# Substitutions in an antibody Fv modelled against an HxlR family transcriptional regulator

The target is an HxlR family transcriptional regulator from Bacteroidota, or possibly one domain of it.

Target sequence: MYERKLPVNLDCGLHLFMEVMNGKWKINLIWCIHSGIRRPGELQRKIPKASRRLLDTQLNQLVEHGILFKSRFDQLPLKVEYTLTPLGQTLIPIIELTAQWGEDHRGVLEPLFT

Starting Fv, numbered sequentially along each chain: VH: QVQLQESGPGLVKPSETLSLTCTVSGFSVSSHNWHWVRQAPGKGLEWLGVIDTDGDTKYNTPFTSRLTISVDTSKNQFSLKLSSVTAADTAVYYCARSFMTYFDHWGQGTLVTVSS VL: EIVLTQSPDFQSVTPKEKVTITCRASQSLYNNLHWYQQKPDQSPKLLIKHANQLQSGIPSRFSGSGSGTDFTLTINSLEAEDAATYYCQQNHGGIVTFGQGTKLEIK

Here is the predicted structure of the unmutated complex.
Amino acid sequence: MYERKLPVNLDCGLHLFMEVMNGKWKINLIWCIHSGIRRPGELQRKIPKASRRLLDTQLNQLVEHGILFKSRFDQLPLKVEYTLTPLGQTLIPIIELTAQWGEDHRGVLEPLFT
Amino acid sequence: QVQLQESGPGLVKPSETLSLTCTVSGFSVSSHNWHWVRQAPGKGLEWLGVIDTDGDTKYNTPFTSRLTISVDTSKNQFSLKLSSVTAADTAVYYCARSFMTYFDHWGQGTLVTVSS
Amino acid sequence: EIVLTQSPDFQSVTPKEKVTITCRASQSLYNNLHWYQQKPDQSPKLLIKHANQLQSGIPSRFSGSGSGTDFTLTINSLEAEDAATYYCQQNHGGIVTFGQGTKLEIK
């Protein structure tokens, strides 16, 4: 079975944005971390539909792309926390705009998914 | 259009519990973050706390032992209880909705006086 | 806790003049700082979000600038109805703080 790939590489800011933000839970993770929810177990509780393995994968991708810092505390028990980098902070207003678009069009959009 | 309205007693005796309710209309209380903010007479705005869409709360540090914020989805309301009040708790109390990082809707405010 | 320090605390201004109010944050906020206007006996009203984005329905004489720790609200030609107290606000880590407020009066 063949699935069609995206046909056009725009080689522009949209492509760069999509390479960073391509992941179902990345927006939710960034928002949770901005809101002070920083540990993987707490993030899992806030996003219960996502497997822990998938969340860890997407967190690591966000670290690799310079959106998150990963802090490891060498104490017992071992503690891992995620915080936003300066680059990651620039995504917050963009994420709010996407949420605003959803709310502005709730009446049209919500019935499509029921 | 979202509207918020505070209700509750305007006078509370010292050491008792201040109890306020915010009634939300035009929007579901389950879909956003809801805050309490107060303003003592002639003073600035002071954030008290928030309840999120999952029912999780976060309180401003001075209030963590005295403040409870809760939601009643069946009445489309959220509430504040502040225990052991003193005259320092006299203020106008606002309920507010945040759209993520900023407050986009406010109630009209209700004055609560703490006096014997 | 992130402290927001506004300056000045109070300013008496002549109509049609330019007014500048500053807000300094104790930590970097990037552009996640918002401005509110509160007229006497009224609720606060959102003016500017994310440092420089004018809220719908707010007159264009209001503008904002800054990033990081230093932010400015500007009123380019003050009108009588602009007499109010102005607040900056942030919510880093899910904890909200406000500046102490700047009261503007019209001479």

All structures and outcomes described here are computed rather than measured, and real binding may differ.

1. In our computational screen, VH D52->S + VH F99->V + VL Y30->L + VL N31->R is predicted to weaken binding greatly. In the starting design, VH D52 forms a salt bridge with target K46, VH F99 rests against target E96, A99 and Q100, VL Y30 lies on target Q89 and T90, and VL N31 grazes target P93. The mutant cannot be placed reliably. Losing a charge and both aromatic rings is a plausible cause, but no substitution can be singled out. The starting design remains the current lead.

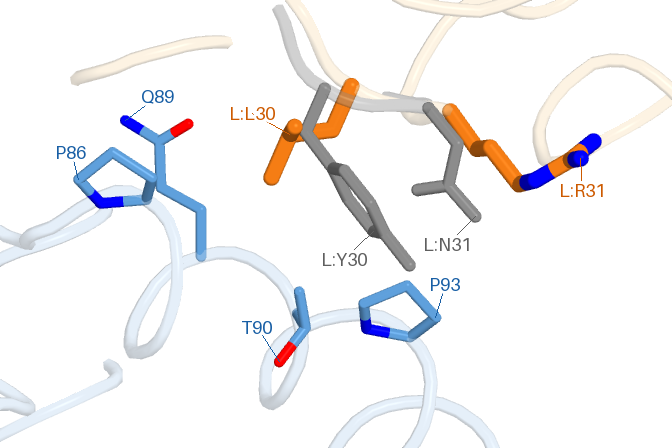
VL Y30->L and VL N31->R, with old side chains in gray, new ones in orange, and target P86, Q89, T90 and P93 in blue. Only one of the repeated predictions is pictured each time, with dashes for its possible hydrogen bonds; some don't hold up in repeat predictions, and the text doesn't count them.

2. The main point about VH M100->R + VL L29->A + VL H92->D + VL G93->A is that it severely weakens the predicted interaction. Beforehand, VH M100 sits against target W31 and E96, VL G93 shares a main-chain hydrogen bond with target H34, and VL L29 and H92 make only marginal contact. No dependable binding mode emerges afterwards, so the cause is unresolved and the set is dropped.

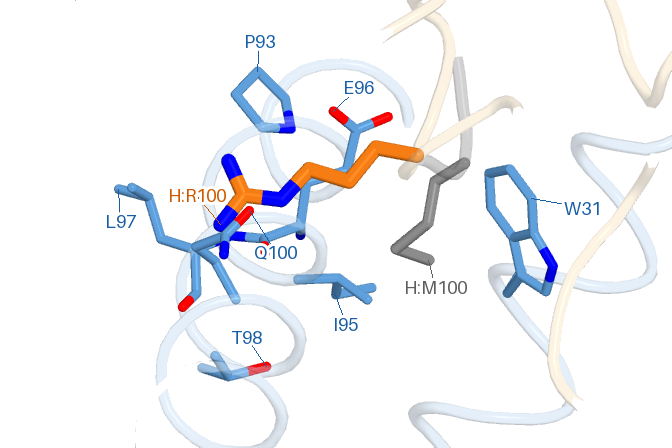
VH M100->R, with the mutant overlaid on the earlier pose, near target W31, I95, E96 and Q100.

3. Following VH S31->H, the target is expected to be bound better than by the current lead. The serine in CDR-H1 has no persistent partner, whereas histidine lies against target R106 and hydrogen bonds to it. The larger polar ring probably spans a gap that serine cannot. This mutant becomes the current lead.

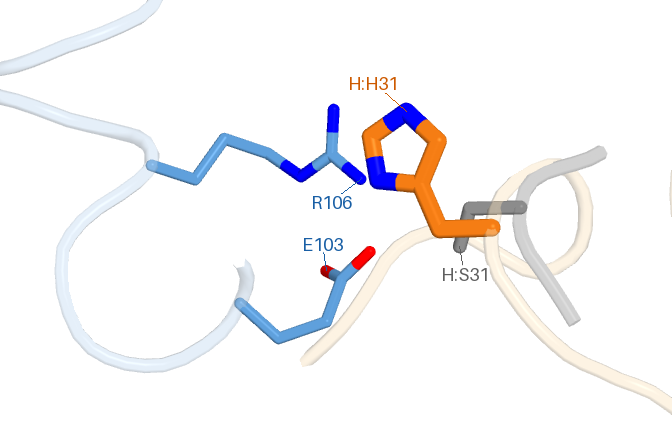
VH S31->H beside target E103 and R106.

4. Following VL Y30->T, the modelled complex is about as stable as before. Threonine in CDR-L1 keeps the contact with target Q89 but not T90, and the Fv shifts. VH D52, D54 and D56 lose their salt bridges to target K46, while VH T101 meets target S35, and VH Y102 and VL N31 hydrogen bond to target E96 and H34, respectively. Gains and losses appear to cancel, and the substitution is not kept.

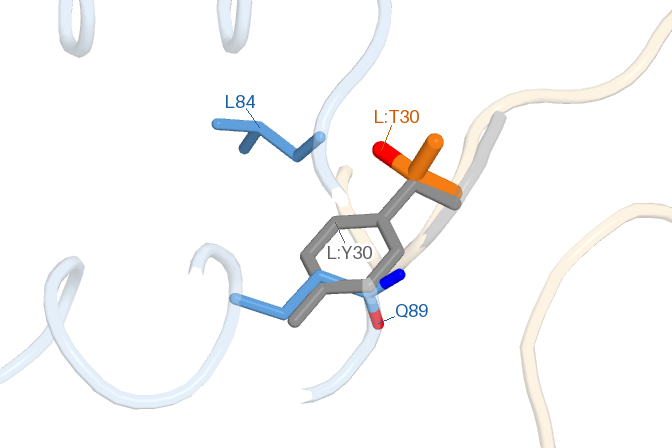
VL Y30->T near target L84 and Q89, with the old binder overlaid on the new pose.

5. In the screen, VL N31->T is predicted to strengthen binding. Both side chains merely brush target P93, so the contacts do not explain the gain. The substitution joins VH H31 in the current lead.

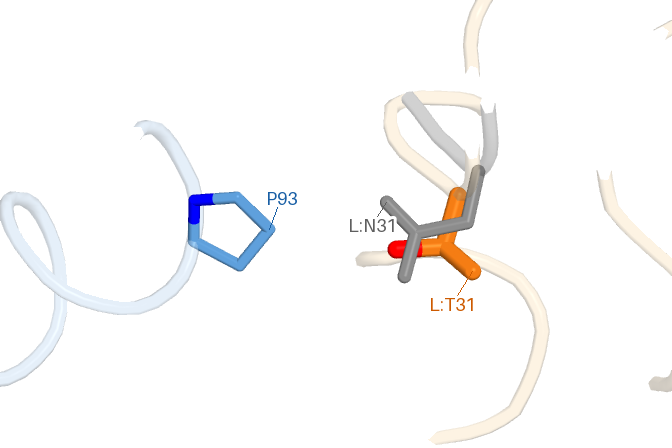
VL N31->T beside target P93.

6. The thing to know about VH D56->Q + VH T101->V + VL Y30->N + VL H92->Y is that it weakens the predicted interaction. Neutral VH Q56 gives up the salt bridges to target R45 and K46. VH V101, lacking a hydroxyl, leaves target W31 and the hydrogen bonds to E96 for contact with S35. VL N30 retains little of the tyrosine's packing, although VL Y92 settles against target S35, G36 and R38. The Fv moves, losing its other links to target K46 and gaining some to E96 and H34, apparently too little compensation. The current lead stands.

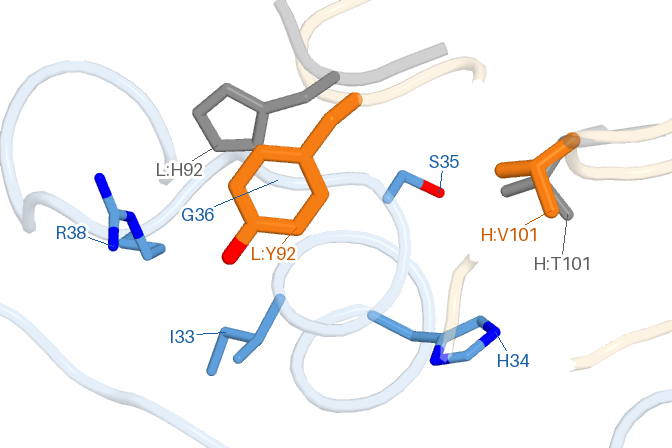
VH T101->V and VL H92->Y near target H34, S35, G36 and R38, with the old binder overlaid on the new pose.

7. Following VL L29->R, the target is expected to be bound far worse than by the current lead. The leucine hardly reaches target Q89, yet the arginine mutant has no reliable placement. Lost contact alone does not account for this. A hydrophobic residue here often supports CDR-L1 from within, so a charged one may disturb the loop. Leucine is retained.

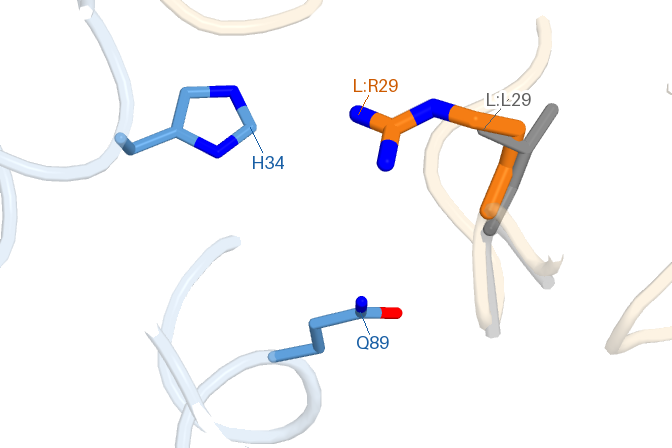
VL L29->R, with the mutant overlaid on the earlier pose, near target H34 and Q89.

8. Following VH T101->D + VL Q53->M, the complex is predicted to be more stable. VH D101 stays against target W31 but hydrogen bonds to S35 instead of E96, a sensible exchange for a carboxylate. In CDR-L2, VL M53 lies across target P93 and E96, where glutamine had no lasting contact. As the Fv shifts, the salt bridges to target K46 disappear, VH M100 reaches target A99, and VH H32 and Y102 hydrogen bond to target E103 and E96, respectively. The substitutions cannot be credited separately, and both are carried forward.

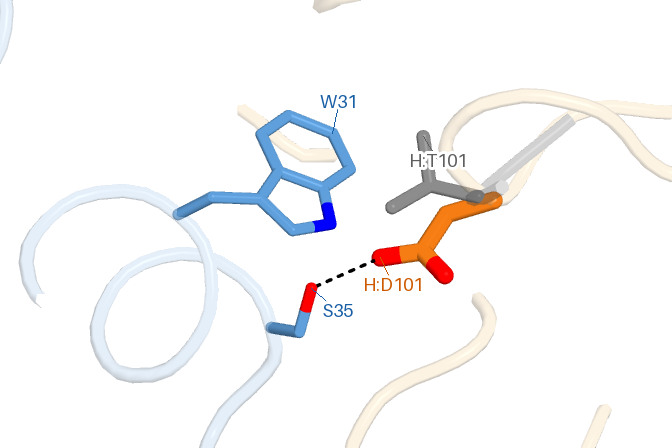
VH T101->D near target W31 and S35, with the old binder overlaid on the new pose.

9. Our screen predicts that VH H31->Y + VL Y30->Q weakens binding. At VH position 31, contact with target R106 gives way to packing and a hydrogen bond at E110. VL Q30 keeps target L84 and hydrogen bonds to Q89, but loses the ring's contacts with target H34 and T83. Either loss could outweigh the new hydrogen bonds, and neither substitution is kept.

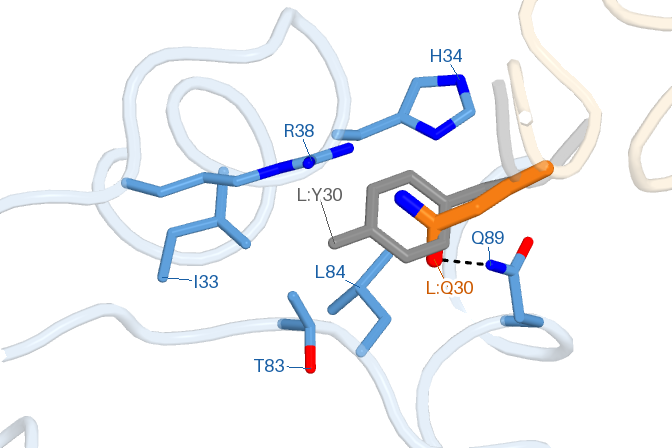
VL Y30->Q among target H34, T83, L84 and Q89.

10. What matters about VH F99->N is that it greatly weakens the modelled interaction. The CDR-H3 phenylalanine covers target A99, Q100 and E103 along a helix, while asparagine only skims target W31 and A99. Contacts from VH H32, VH M100 and VL N32 are also lost, suggesting that the ring both buries surface and steadies the wider interface. Phenylalanine stays.

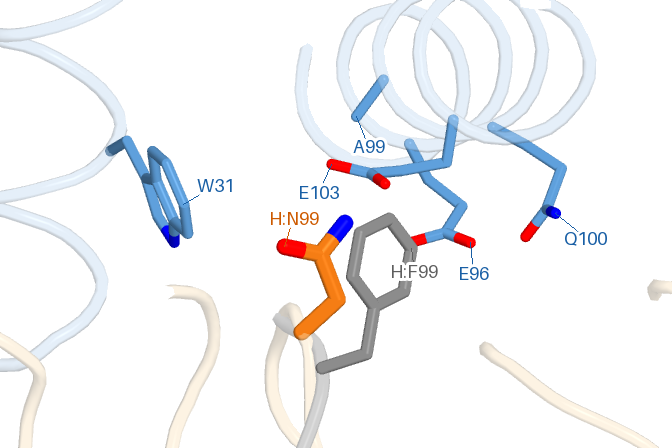
VH F99->N with target W31, A99, Q100 and E103.

11. Following VL G93->D, the target is expected to be bound about as well as by the current lead. This CDR-L3 position now shares a main-chain hydrogen bond with target S35, and aspartate preserves it. A bond that needs no side chain probably explains the tolerance. The current lead keeps glycine.

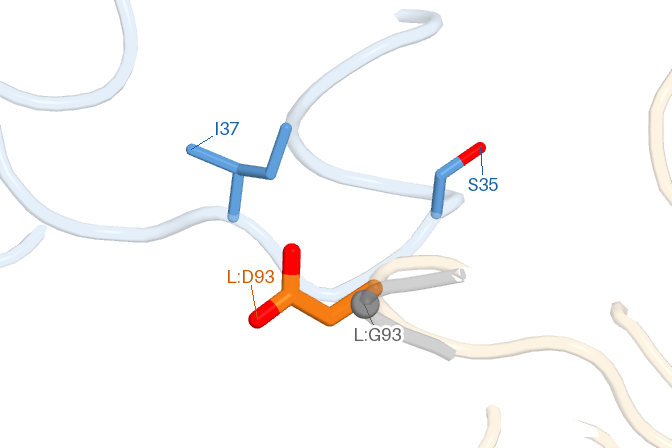
VL G93->D beside target S35 and I37.

12. Following VH H31->Y + VH H32->Y + VH M100->R + VL H92->D, the computed complex is far less stable. In the current lead, VH H31 and H32 engage target R106 and E103, VH M100 nestles among target W31, I95, E96 and A99, and VL H92 hydrogen bonds to the backbone of target H34. The mutant yields no trustworthy arrangement, so the damage cannot be apportioned. It is discarded.

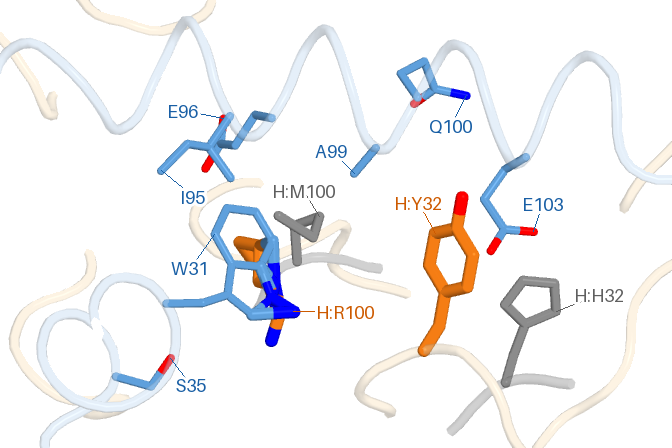
VH M100->R and VH H32->Y with target W31, I95, E96, A99 and E103.

13. In the screen, VH M100->R alone is predicted to weaken binding sharply. Arginine keeps target W31 but loses I95, E96 and A99, and forms no salt bridge with the nearby glutamate. VH F99 and D101 also lose packing, which new contacts from VL H50 and M53 do not offset. This largely nonpolar patch seems to suit methionine much better than a charged group, which could be enough to explain mutants 2 and 12. Methionine is retained.

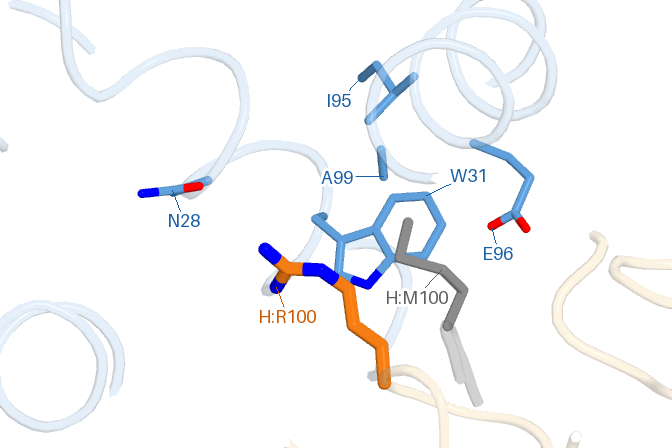
VH M100->R among target W31, I95, E96 and A99.

14. The main point about VH S98->E + VL Y30->G + VL N91->Y + VL H92->N is that it strengthens the predicted interaction. VL Y91 presses against target S35, which asparagine only grazed. However, VL G30 gives up most of the tyrosine's contacts, VL N92 loses the hydrogen bond to target H34, and VH position 98 has no stable target contact in either form. The new ring or altered loop conformations may help, but the contacts do not readily explain the gain. The whole set enters the current lead.

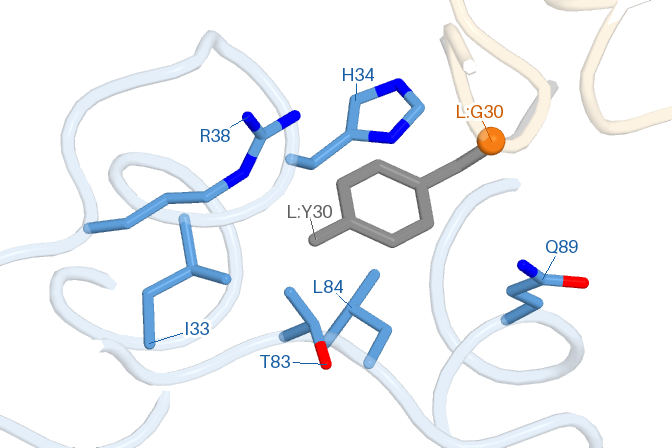
VL Y30->G with target H34, T83, L84 and Q89.

15. Following VL H50->S, the target is expected to be bound worse than by the current lead. The CDR-L2 histidine fits against target W31, H34 and I92 and hydrogen bonds to H34. Serine offers only a hydrogen bond to target E96, which apparently cannot replace a ring that both fills space and makes a polar contact. Histidine stays.

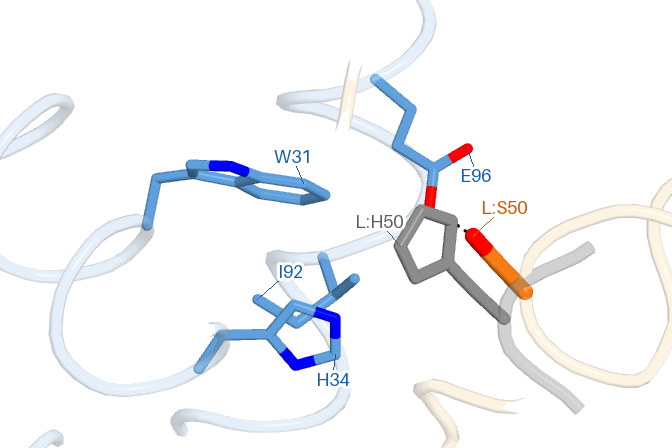
VL H50->S among target W31, H34, I92 and E96.

16. Following VH D101->G, the modelled complex is less stable. Aspartate contacts target W31 and S35 and hydrogen bonds to the latter, whereas glycine holds neither. New hydrogen bonds from VL T31 to target Q89 and from VL H50 to target E96 do not make up the difference. The side chain thus seems useful in itself, although glycine may also loosen CDR-H3. Aspartate is kept.

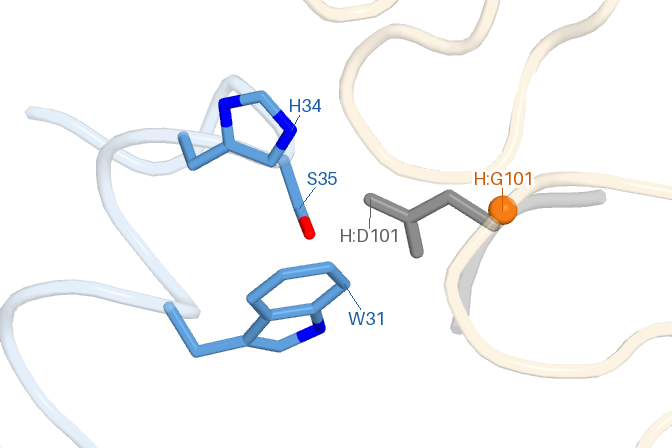
VH D101->G near target W31, H34 and S35.

17. In our computational screen, VL M53->I + VL Y91->I is predicted to weaken binding greatly. VL I53 keeps target P93 but loses E96, and VL I91 scarcely reaches target S35, although VL T31 gains a hydrogen bond to target Q89. Branched isoleucine may lack the necessary reach, but the share of each position is unknown. The current lead is unchanged.

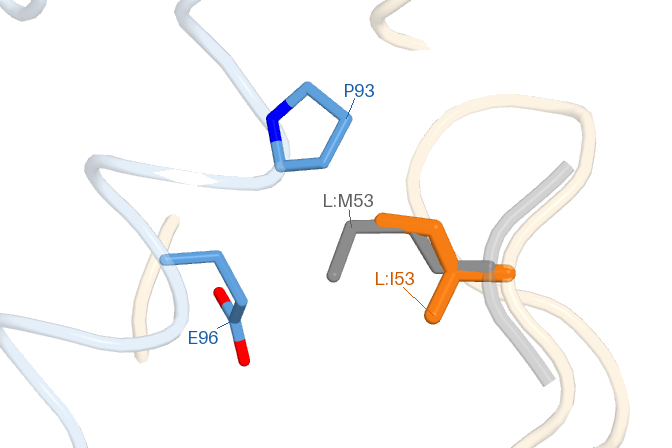
VL M53->I beside target P93 and E96.

18. The thing to know about VL G30->K + VL N32->Q + VL Y91->T + VL N92->R is that it severely weakens the predicted interaction. Beforehand, VL N32 lies against target H34 and hydrogen bonds to its backbone, VL Y91 rests on target S35, and VL G30 and N92 are peripheral. The mutant cannot be positioned with confidence. Disturbed contacts, or added positive charge near target R38, may be responsible. None of these substitutions is adopted.

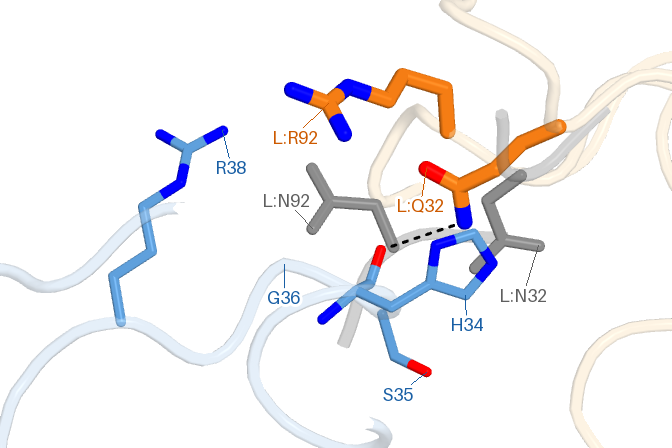
VL N32->Q and VL N92->R with target H34, S35, G36 and R38.

The best design overall is mutant 14, which is predicted to bind far better than the starting Fv. It carries VH S31->H + VH S98->E + VH T101->D + VL Y30->G + VL N31->T + VL Q53->M + VL N91->Y + VL H92->N.

Final Fv: VH: QVQLQESGPGLVKPSETLSLTCTVSGFSVSHHNWHWVRQAPGKGLEWLGVIDTDGDTKYNTPFTSRLTISVDTSKNQFSLKLSSVTAADTAVYYCAREFMDYFDHWGQGTLVTVSS VL: EIVLTQSPDFQSVTPKEKVTITCRASQSLGTNLHWYQQKPDQSPKLLIKHANMLQSGIPSRFSGSGSGTDFTLTINSLEAEDAATYYCQQYNGGIVTFGQGTKLEIK

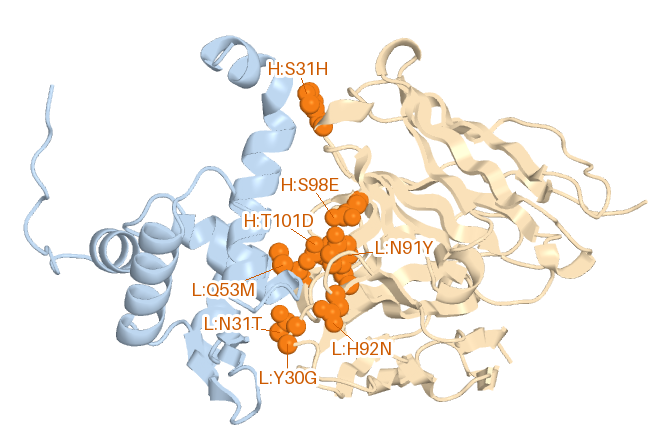
The whole final complex, with the target in pale blue, the binder in pale orange and side chains that differ from the start as orange spheres.

The predictions favor a binder that covers target W31, H34 and S35 together with the helical surface from target I92 to E110. Single substitutions give the clearest support for an aromatic ring at VH 99, a flexible nonpolar chain at VH 100, a short hydrogen-bonding side chain at VH 101, and histidines at VH 31 and VL 50, facing target R106 and H34, respectively. Threonine is favored over asparagine at VL 31 for reasons that remain unclear. Methionine at VL 53 and tyrosine at VL 91 add packing, although their support comes only from combined substitutions. Polar contacts complete the modelled interface: VH H32 and R97 with target E103, VH Y102 and VL K49 with target E96, and VL N32 and G93 with the backbone of target H34 and S35.

The predictions disfavor arginine at VH 100 or VL 29, and small replacements at VH 99, VH 101 or VL 50, even where new hydrogen bonds appear. By contrast, the salt bridges to target K46 and the ring at VL 30 can be given up when other changes compensate.